# Substitutions in a nanobody against a *Streptomyces* phosphopantetheine-binding protein

The target, a phosphopantetheine-binding protein from *Streptomyces*: MNDFTLDDLRGVLNQAAGEDGSFTFGDADAGLTYAELGYDSLVLLEVAAVISATWGVQVPDEAVDVSATPRGTVELVRGKRVAVPA

The starting nanobody, numbered sequentially along its chain: QVQLQESGGGLVQAGSSLRLACAATGSIPFLLSMGWYRQAPGKQRGMVAIISKNGRPYYADSVKGRFTISRDNAKNTVYLQMNSLKPEDTATYYCHAVFRKSPNPPGRASEYWGQGTQVTVSS

The two are predicted to dock like this:
Amino acid sequence: MNDFTLDDLRGVLNQAAGEDGSFTFGDADAGLTYAELGYDSLVLLEVAAVISATWGVQVPDEAVDVSATPRGTVELVRGKRVAVPA
Amino acid sequence: QVQLQESGGGLVQAGSSLRLACAATGSIPFLLSMGWYRQAPGKQRGMVAIISKNGRPYYADSVKGRFTISRDNAKNTVYLQMNSLKPEDTATYYCHAVFRKSPNPPGRASEYWGQGTQVTVSS
Repeated sequence: MNDFTLDDLRGVLNQAAGEDGSFTFGDADAGLTYAELGYDSLVLLEVAAVISATWGVQVPDEAVDVSATPRGTVELVRGKRVAVPA
Repeated sequence: QVQLQESGGGLVQAGSSLRLACAATGSIPFLLSMGWYRQAPGKQRGMVAIISKNGRPYYADSVKGRFTISRDNAKNTVYLQMNSLKPEDTATYYCHAVFRKSPNPPGRASEYWGQGTQVTVSS
């Protein structure tokens, strides 16, 4: 099983956001929402698609909603629980 | 360093409108988001509305269709237009801003909070 980490998520986010990959968030910021970190829903849709294709995990679109957090996304992908409340 | 100055709170009757403003002043680094949170006595603080650096707004379900967040890029000021106010909207409203202070990967975003402005909606 591939280990999915916060570093992996940062890489996917940078790829999905395009060539403007100079900004990232630190480990201490993983509890902020994607909206608070400045990400938009189009980037997060692509993030979900890339994670599904690369790690073979079914990631529903709502799991990477702008109200979700990077920590929640990592937990979901590692297969421990659905991190996004309905 | 960033300072957030809130204005626009007050006492209004249900069904009225109110407009909050929050100006970011000082040494303004790179903006990630600005927004509003609220806390009523005995309740947890909750998100009301956030506007990202790209201008996209996000709202709590309880305020969608009634509240509008906007930003004036020239003034580093975010506004919350609150229409059709209900007694349930009574709370202290806090401005929240997230900035990147320096080129600091895996750097830390800096959060700033205003002191809060009271909104009271009477029935």

All structures and binding outcomes here were predicted by computation, not measured.

## 1. L32F and R100S

The starting nanobody, the first working design, had no reliable pose, so the contacts of its L32 (CDR1) and R100 (CDR3) were unknown. Substituting phenylalanine and serine hurt predicted binding. The variant also lacked a reliable pose, leaving the loss unexplained.

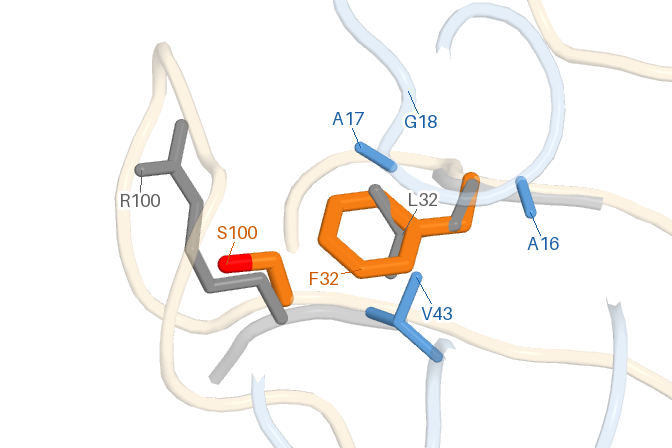
L32F and R100S near target A16, A17, G18 and V43, with the old binder laid onto the new pose (old side chains gray, new orange, target residues blue). Throughout, dashed lines are the polar contacts of just the one model drawn; the text goes by what most predictions agree on, which may be fewer bonds.

## 2. L32K and R108G

This pair added a positive charge to CDR1 and removed one from CDR3, again at positions with unknown contacts. Modelled binding suffered. No dependable pose emerged to suggest why.

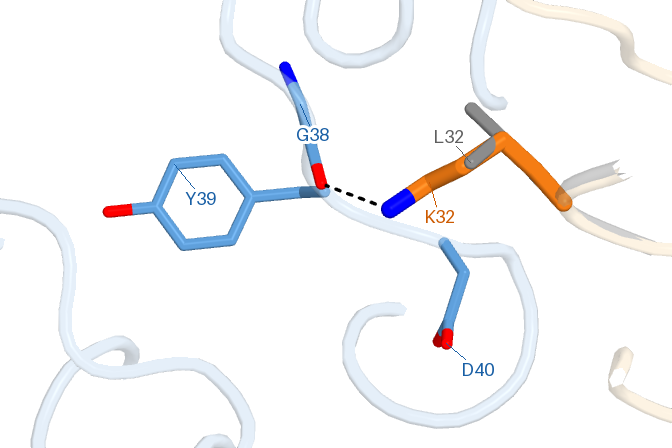
L32K near target G38, Y39 and D40, with the old binder laid onto the new pose.

## 3. S33I and Y58L

Aliphatic side chains replaced binder S33 (CDR1) and Y58 (CDR2), whose partners were likewise unknown. The result was a looser predicted binder than the working design, and its placement remained too uncertain to interpret.

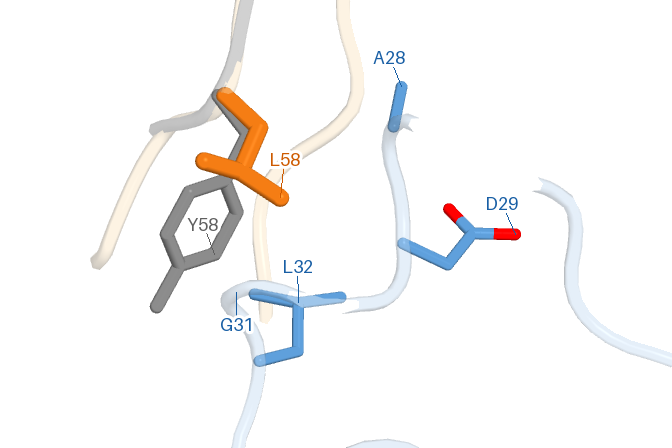
Y58L near target A28, D29, G31 and L32, with the old binder laid onto the new pose.

## 4. A109V

Binder A109 (CDR3), with no established contacts, became valine. This made the nanobody bind better in the prediction, and the variant became the working design. A credible pose appeared, with V109 against target F23, D29 and L37 and a backbone hydrogen bond to D29. Valine's two extra methyl groups probably anchored the loop on this partly hydrophobic patch.

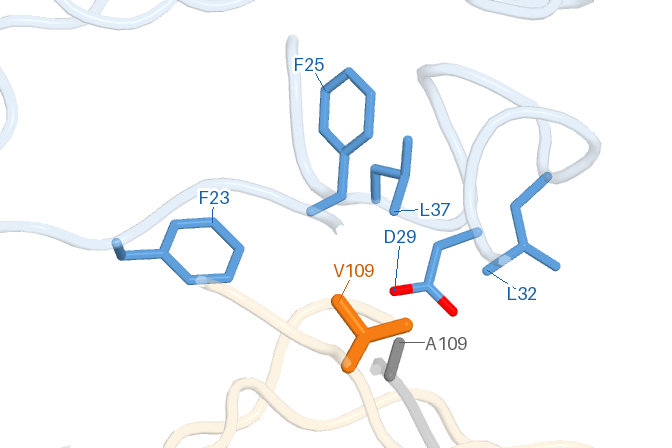
A109V among target F23, F25, D29, L32 and L37.

## 5. I50L

Binder I50 (CDR2) rested against target E36. With leucine there, the predicted hold was about as firm as before, and isoleucine stayed. L50 reached target A35 as well as E36, while binder E111 lost contact with target L32. The site apparently accepted either isomer.

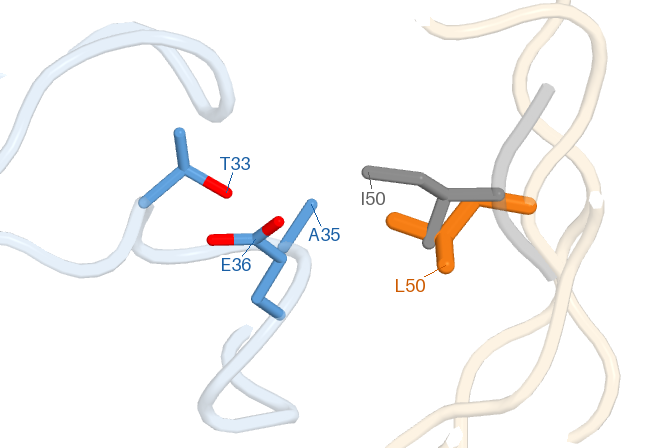
I50L beside target T33, A35 and E36.

## 6. L32R and S52I

Binder L32 lay against target F23 and L37, while binder S52 (CDR2) grazed target A35. Substituting arginine and isoleucine badly hurt predicted binding. The variant had no trustworthy pose, so neither substitution could be singled out.

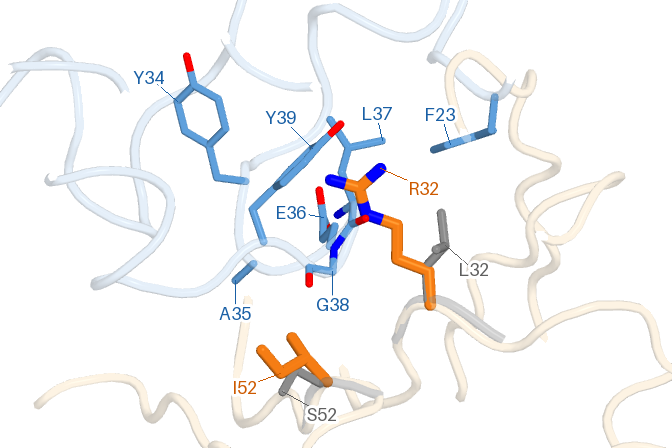
L32R and S52I near target F23, A35, L37 and G38, with the variant laid onto the earlier pose.

## 7. P106G and R108G

In CDR3, P106 brushed target T24, and R108 brushed target G26 and D29. With glycine at both positions, modelled binding improved, and the pair was kept. Both glycines made backbone hydrogen bonds to target T24, and binder V98 gained contact with target E36. Glycine's flexibility may have let the loop's main chain approach the target more closely.

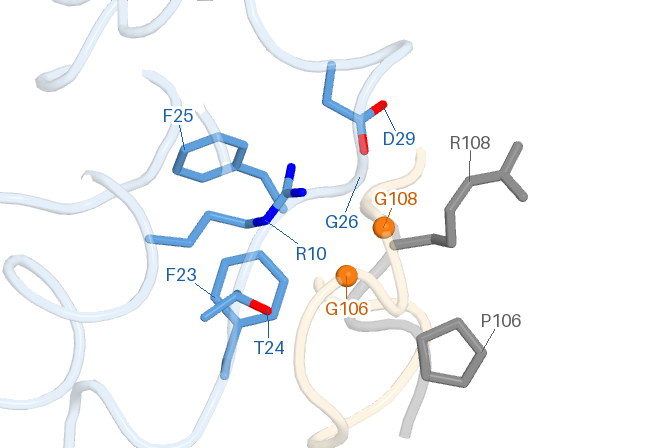
P106G and R108G beside target F23, T24, G26 and D29.

## 8. Y58R and R100L

Arginine replaced binder Y58, which sat against target D40 and V66, and leucine replaced binder R100, which leaned on target F23. The result was a far looser predicted binder, without a reliable pose. Disturbing two separate contact patches may have been too costly, though either substitution could have been responsible.

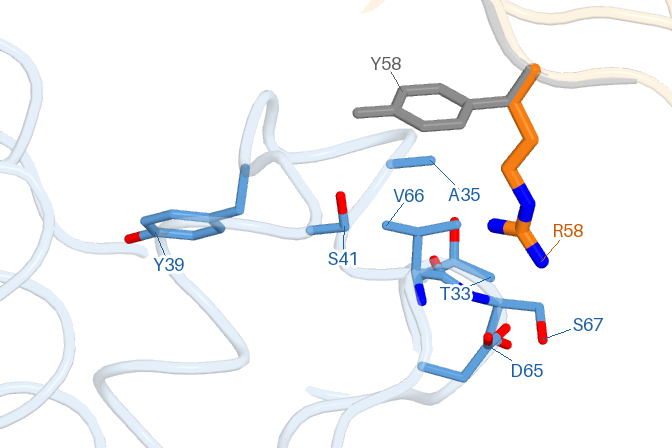
Y58R near target A35, S41 and V66, with the variant laid onto the earlier pose.

## 9. V98A

Binder V98 (CDR3) was packed against target E36. Trimming it to alanine made the nanobody bind worse in the model. A98 scarcely reached E36, which now had the like charge of binder E111 nearby. Lost packing and repulsion probably outweighed two gains: a salt bridge from binder K53 to target E19, and contact between binder V109 and target L32.

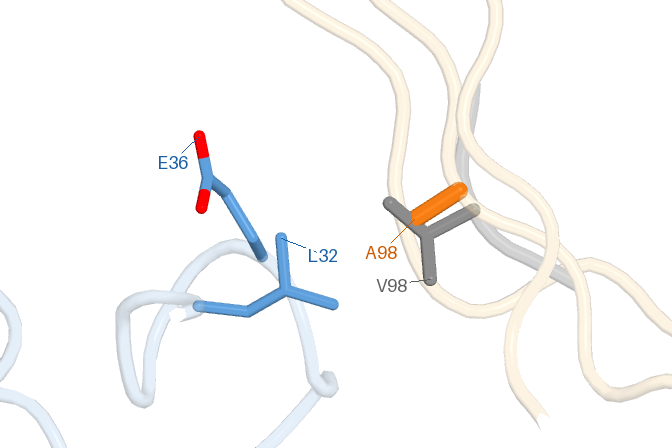
V98A beside target L32 and E36.

## 10. R100W and S102T

In CDR3, R100 rested on target F23 and S102 skimmed it. With tryptophan and threonine in their places, the predicted hold was looser than the working design's. Both met F23 much as before. Binder K53 gained a salt bridge to target E19, and binder G107 lost its backbone hydrogen bond to target T24. These mixed changes offered no clear explanation.

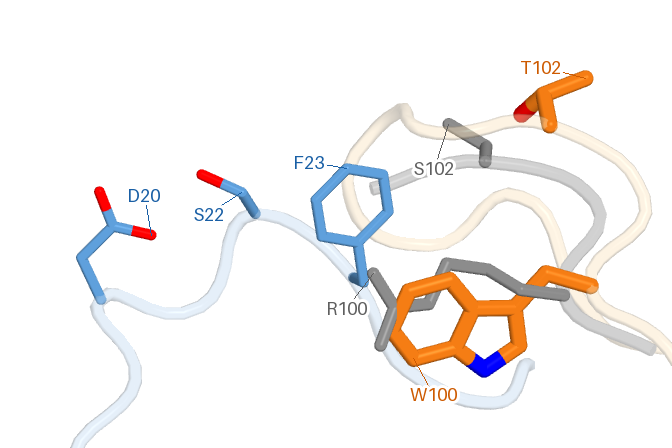
R100W and S102T beside target D20, S22 and F23.

## 11. S52I and R56S

In CDR2, S52 now had no steady partner, and R56 only grazed target D40. Substituting isoleucine and serine greatly helped predicted binding, and both entered the working design. I52 settled against target A35, G38 and D40, S56 made no lasting contact, and binder G107 lost its backbone bond to target T24. Isoleucine plausibly covered surface left open by the target's small alanine and glycine, although removing the arginine may also have mattered.

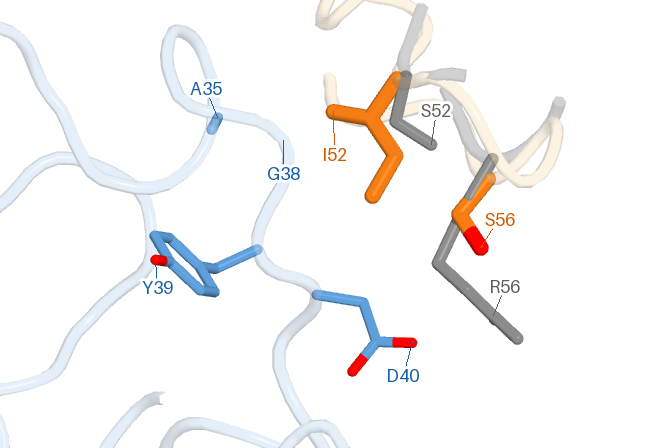
S52I and R56S near target A35, G38, Y39 and D40.

## 12. V98N and G108S

Binder V98 lay against target E36, and binder G108 lightly touched target F23, T24, G26 and D29. With asparagine and serine substituted, modelled binding suffered severely and the pose became uncertain. Polar asparagine may have packed poorly, or serine may have restricted the loop's backbone.

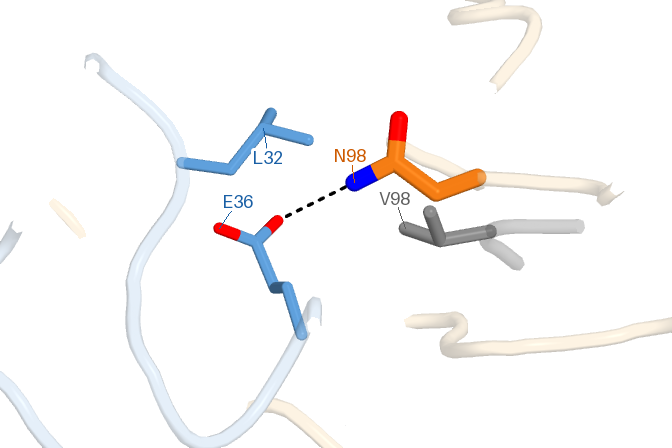
V98N near target L32 and E36.

## 13. I28L and L32R

In CDR1, leucine replaced I28, which had no steady contact, and arginine replaced L32, which rested on target F23 and L37. The predicted binder was about as tight as the working design and was not kept. L28 stayed unengaged. R32 preserved the packing, adding a salt bridge to target D20 and a hydrogen bond to the backbone of target L37. The cost of stripping water from arginine may have offset those bonds.

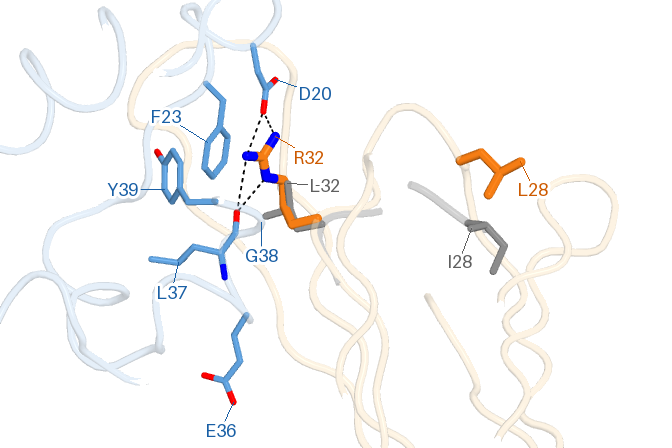
I28L and L32R with target D20, F23 and L37.

## 14. L32R and F99I

Binder L32, still against target F23 and L37, again became arginine, while F99 (CDR3), which had no steady partner, became isoleucine. The nanobody was predicted to bind much the same, so the working design stood. R32 repeated its contacts from variant 13, I99 found none, and binder G108 regained its backbone bond to target T24. Extra polar contacts again seemed to bring little net benefit.

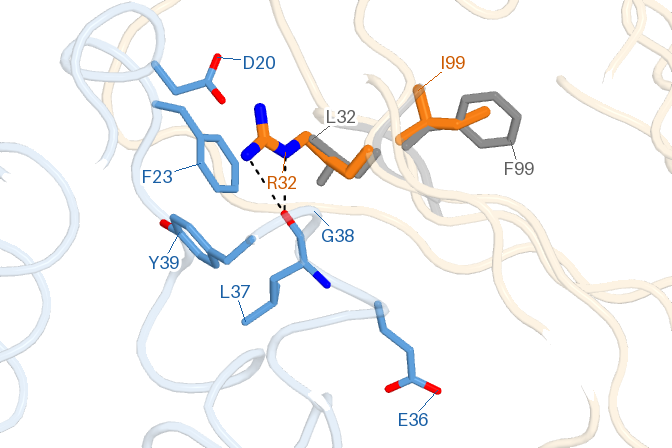
L32R and F99I with target D20, F23, E36 and L37.

## 15. L32R and S110D

Arginine once more replaced binder L32 beside target F23 and L37, and aspartate replaced S110 (CDR3), which lacked a steady contact. Judged against the working design, the predicted hold was firmer, and both were kept.

R32 retained the packing and bonded to the backbone of target L37, without the salt bridge. Binder G108 regained its bond to target T24, and D110 had no lasting partner. Variant 14 had these contacts too, so they did not explain the gain, and an indirect effect of D110 was only a possibility. The working design now carried L32R and S52I, the pair that fared badly in variant 6, suggesting that their effect depended on the surrounding sequence.

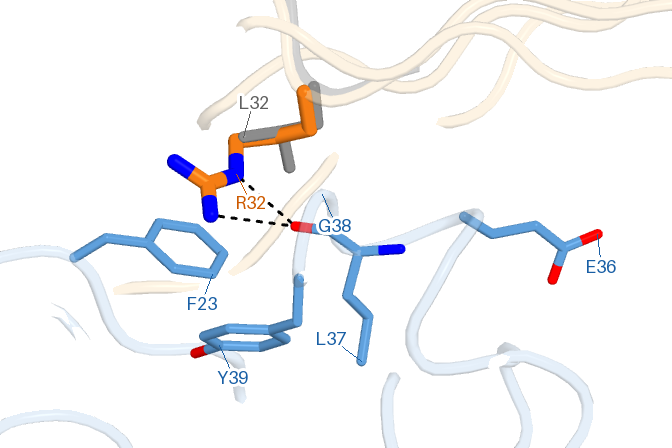
L32R beside target F23, E36, L37 and G38.

## 16. S33W and I52L

Binder S33 touched target E36 and hydrogen-bonded to its backbone, while binder I52 covered target A35, G38 and D40. Substituting tryptophan and leucine sharply hurt predicted binding, and no reliable pose remained. Tryptophan was probably too bulky for serine's place, though leucine's different branching could have contributed.

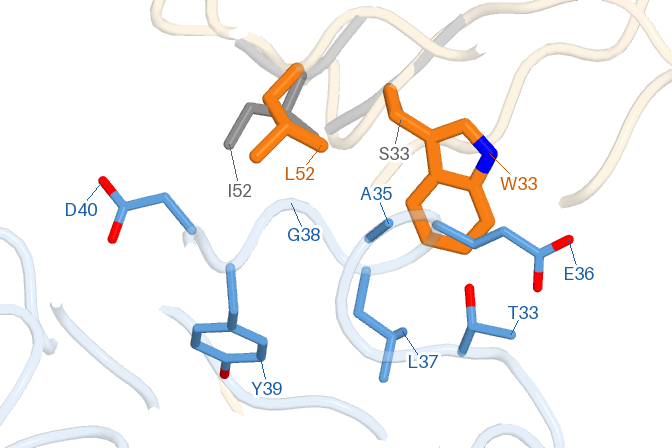
S33W and I52L near target A35, E36, G38 and D40, with the variant laid onto the earlier pose.

## 17. I50M and Y58H

Binder I50 touched target A35, while binder Y58 lay against target D40 and V66 and hydrogen-bonded to the backbone of target S41. With methionine and histidine there, modelled binding suffered. M50 reached target A35 and E36, but H58 kept only V66. Binder E111 left target L32 and approached the like-charged E36. These setbacks may have outweighed new salt bridges from binder K53 and R100 to target E19 and D20, respectively.

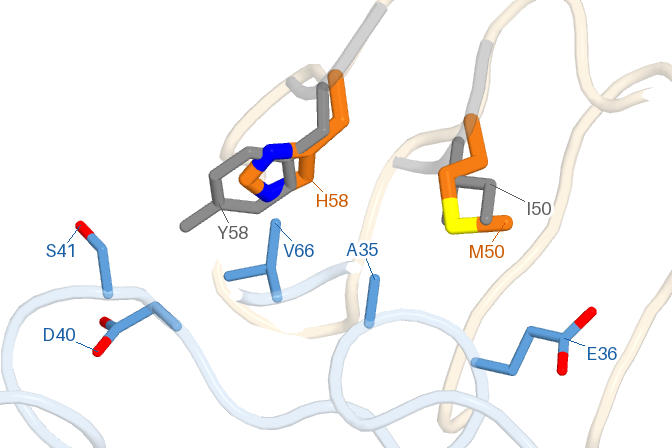
I50M and Y58H among target A35, E36, D40, S41 and V66.

## 18. S33Y and G107L

Tyrosine replaced binder S33, which bonded to target E36, and leucine replaced G107 (CDR3), which brushed target T24. The result was a far looser predicted binder in a different pose. Y33 lay against target A49 and A53 and hydrogen-bonded to target Q58, while L107 had no steady contact. As in variant 16, a large ring at position 33 may not have fitted, but its effect was not isolated.

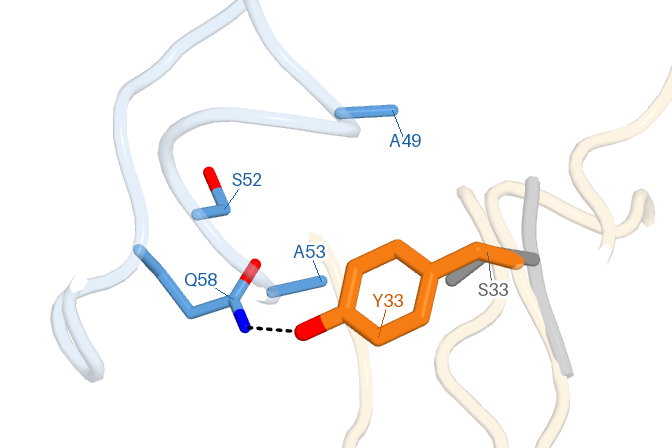
S33Y near target A49, S52, A53 and Q58, with the old binder laid onto the new pose.

## What the predictions favored

Variant 15 was the best design, predicted to bind far better than the start. It carried L32R, S52I, R56S, P106G, R108G, A109V and S110D.

Its sequence: QVQLQESGGGLVQAGSSLRLACAATGSIPFLRSMGWYRQAPGKQRGMVAIIIKNGSPYYADSVKGRFTISRDNAKNTVYLQMNSLKPEDTATYYCHAVFRKSPNPGGGVDEYWGQGTQVTVSS

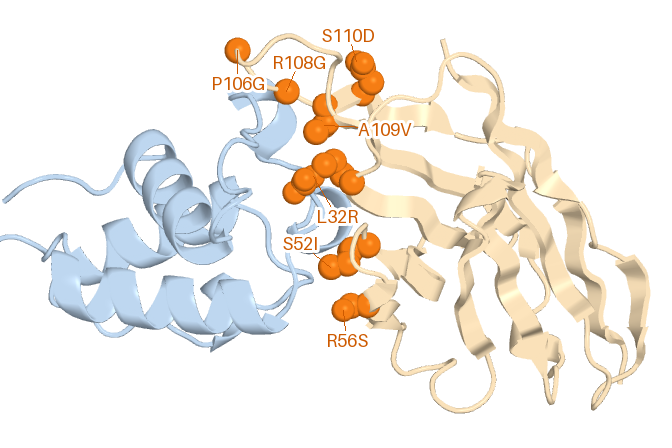
The whole final complex, with the target pale blue, the binder pale orange and side chains that differ from the start as orange spheres.

The predictions favored branched hydrophobic side chains on two patches: binder V109 against target F23, D29 and L37, and binder I52 against target A35, G38 and D40. Only A109V was shown to help on its own. Binder R100 and either leucine or arginine at position 32 also covered target F23, while isoleucine or leucine served at position 50.

Target E36 was surrounded by binder S33, H96, V98 and framework Y37, with a small polar residue preferred at 33 and valine's bulk at 98. Binder N54 hydrogen-bonded to target D40, and tyrosine at binder position 58 supplied both packing and a hydrogen bond. In CDR3, glycines at 106 and 108 appeared to suit backbone pairing with target T24, and E111 rested on target L32.

The predictions disfavored shrinking binder V98, as well as paired substitutions that put large rings at 33 or replaced Y58 or R100. New salt bridges to this acidic target did not by themselves signal better predicted binding, and close packing with backbone hydrogen bonds seemed the better guide.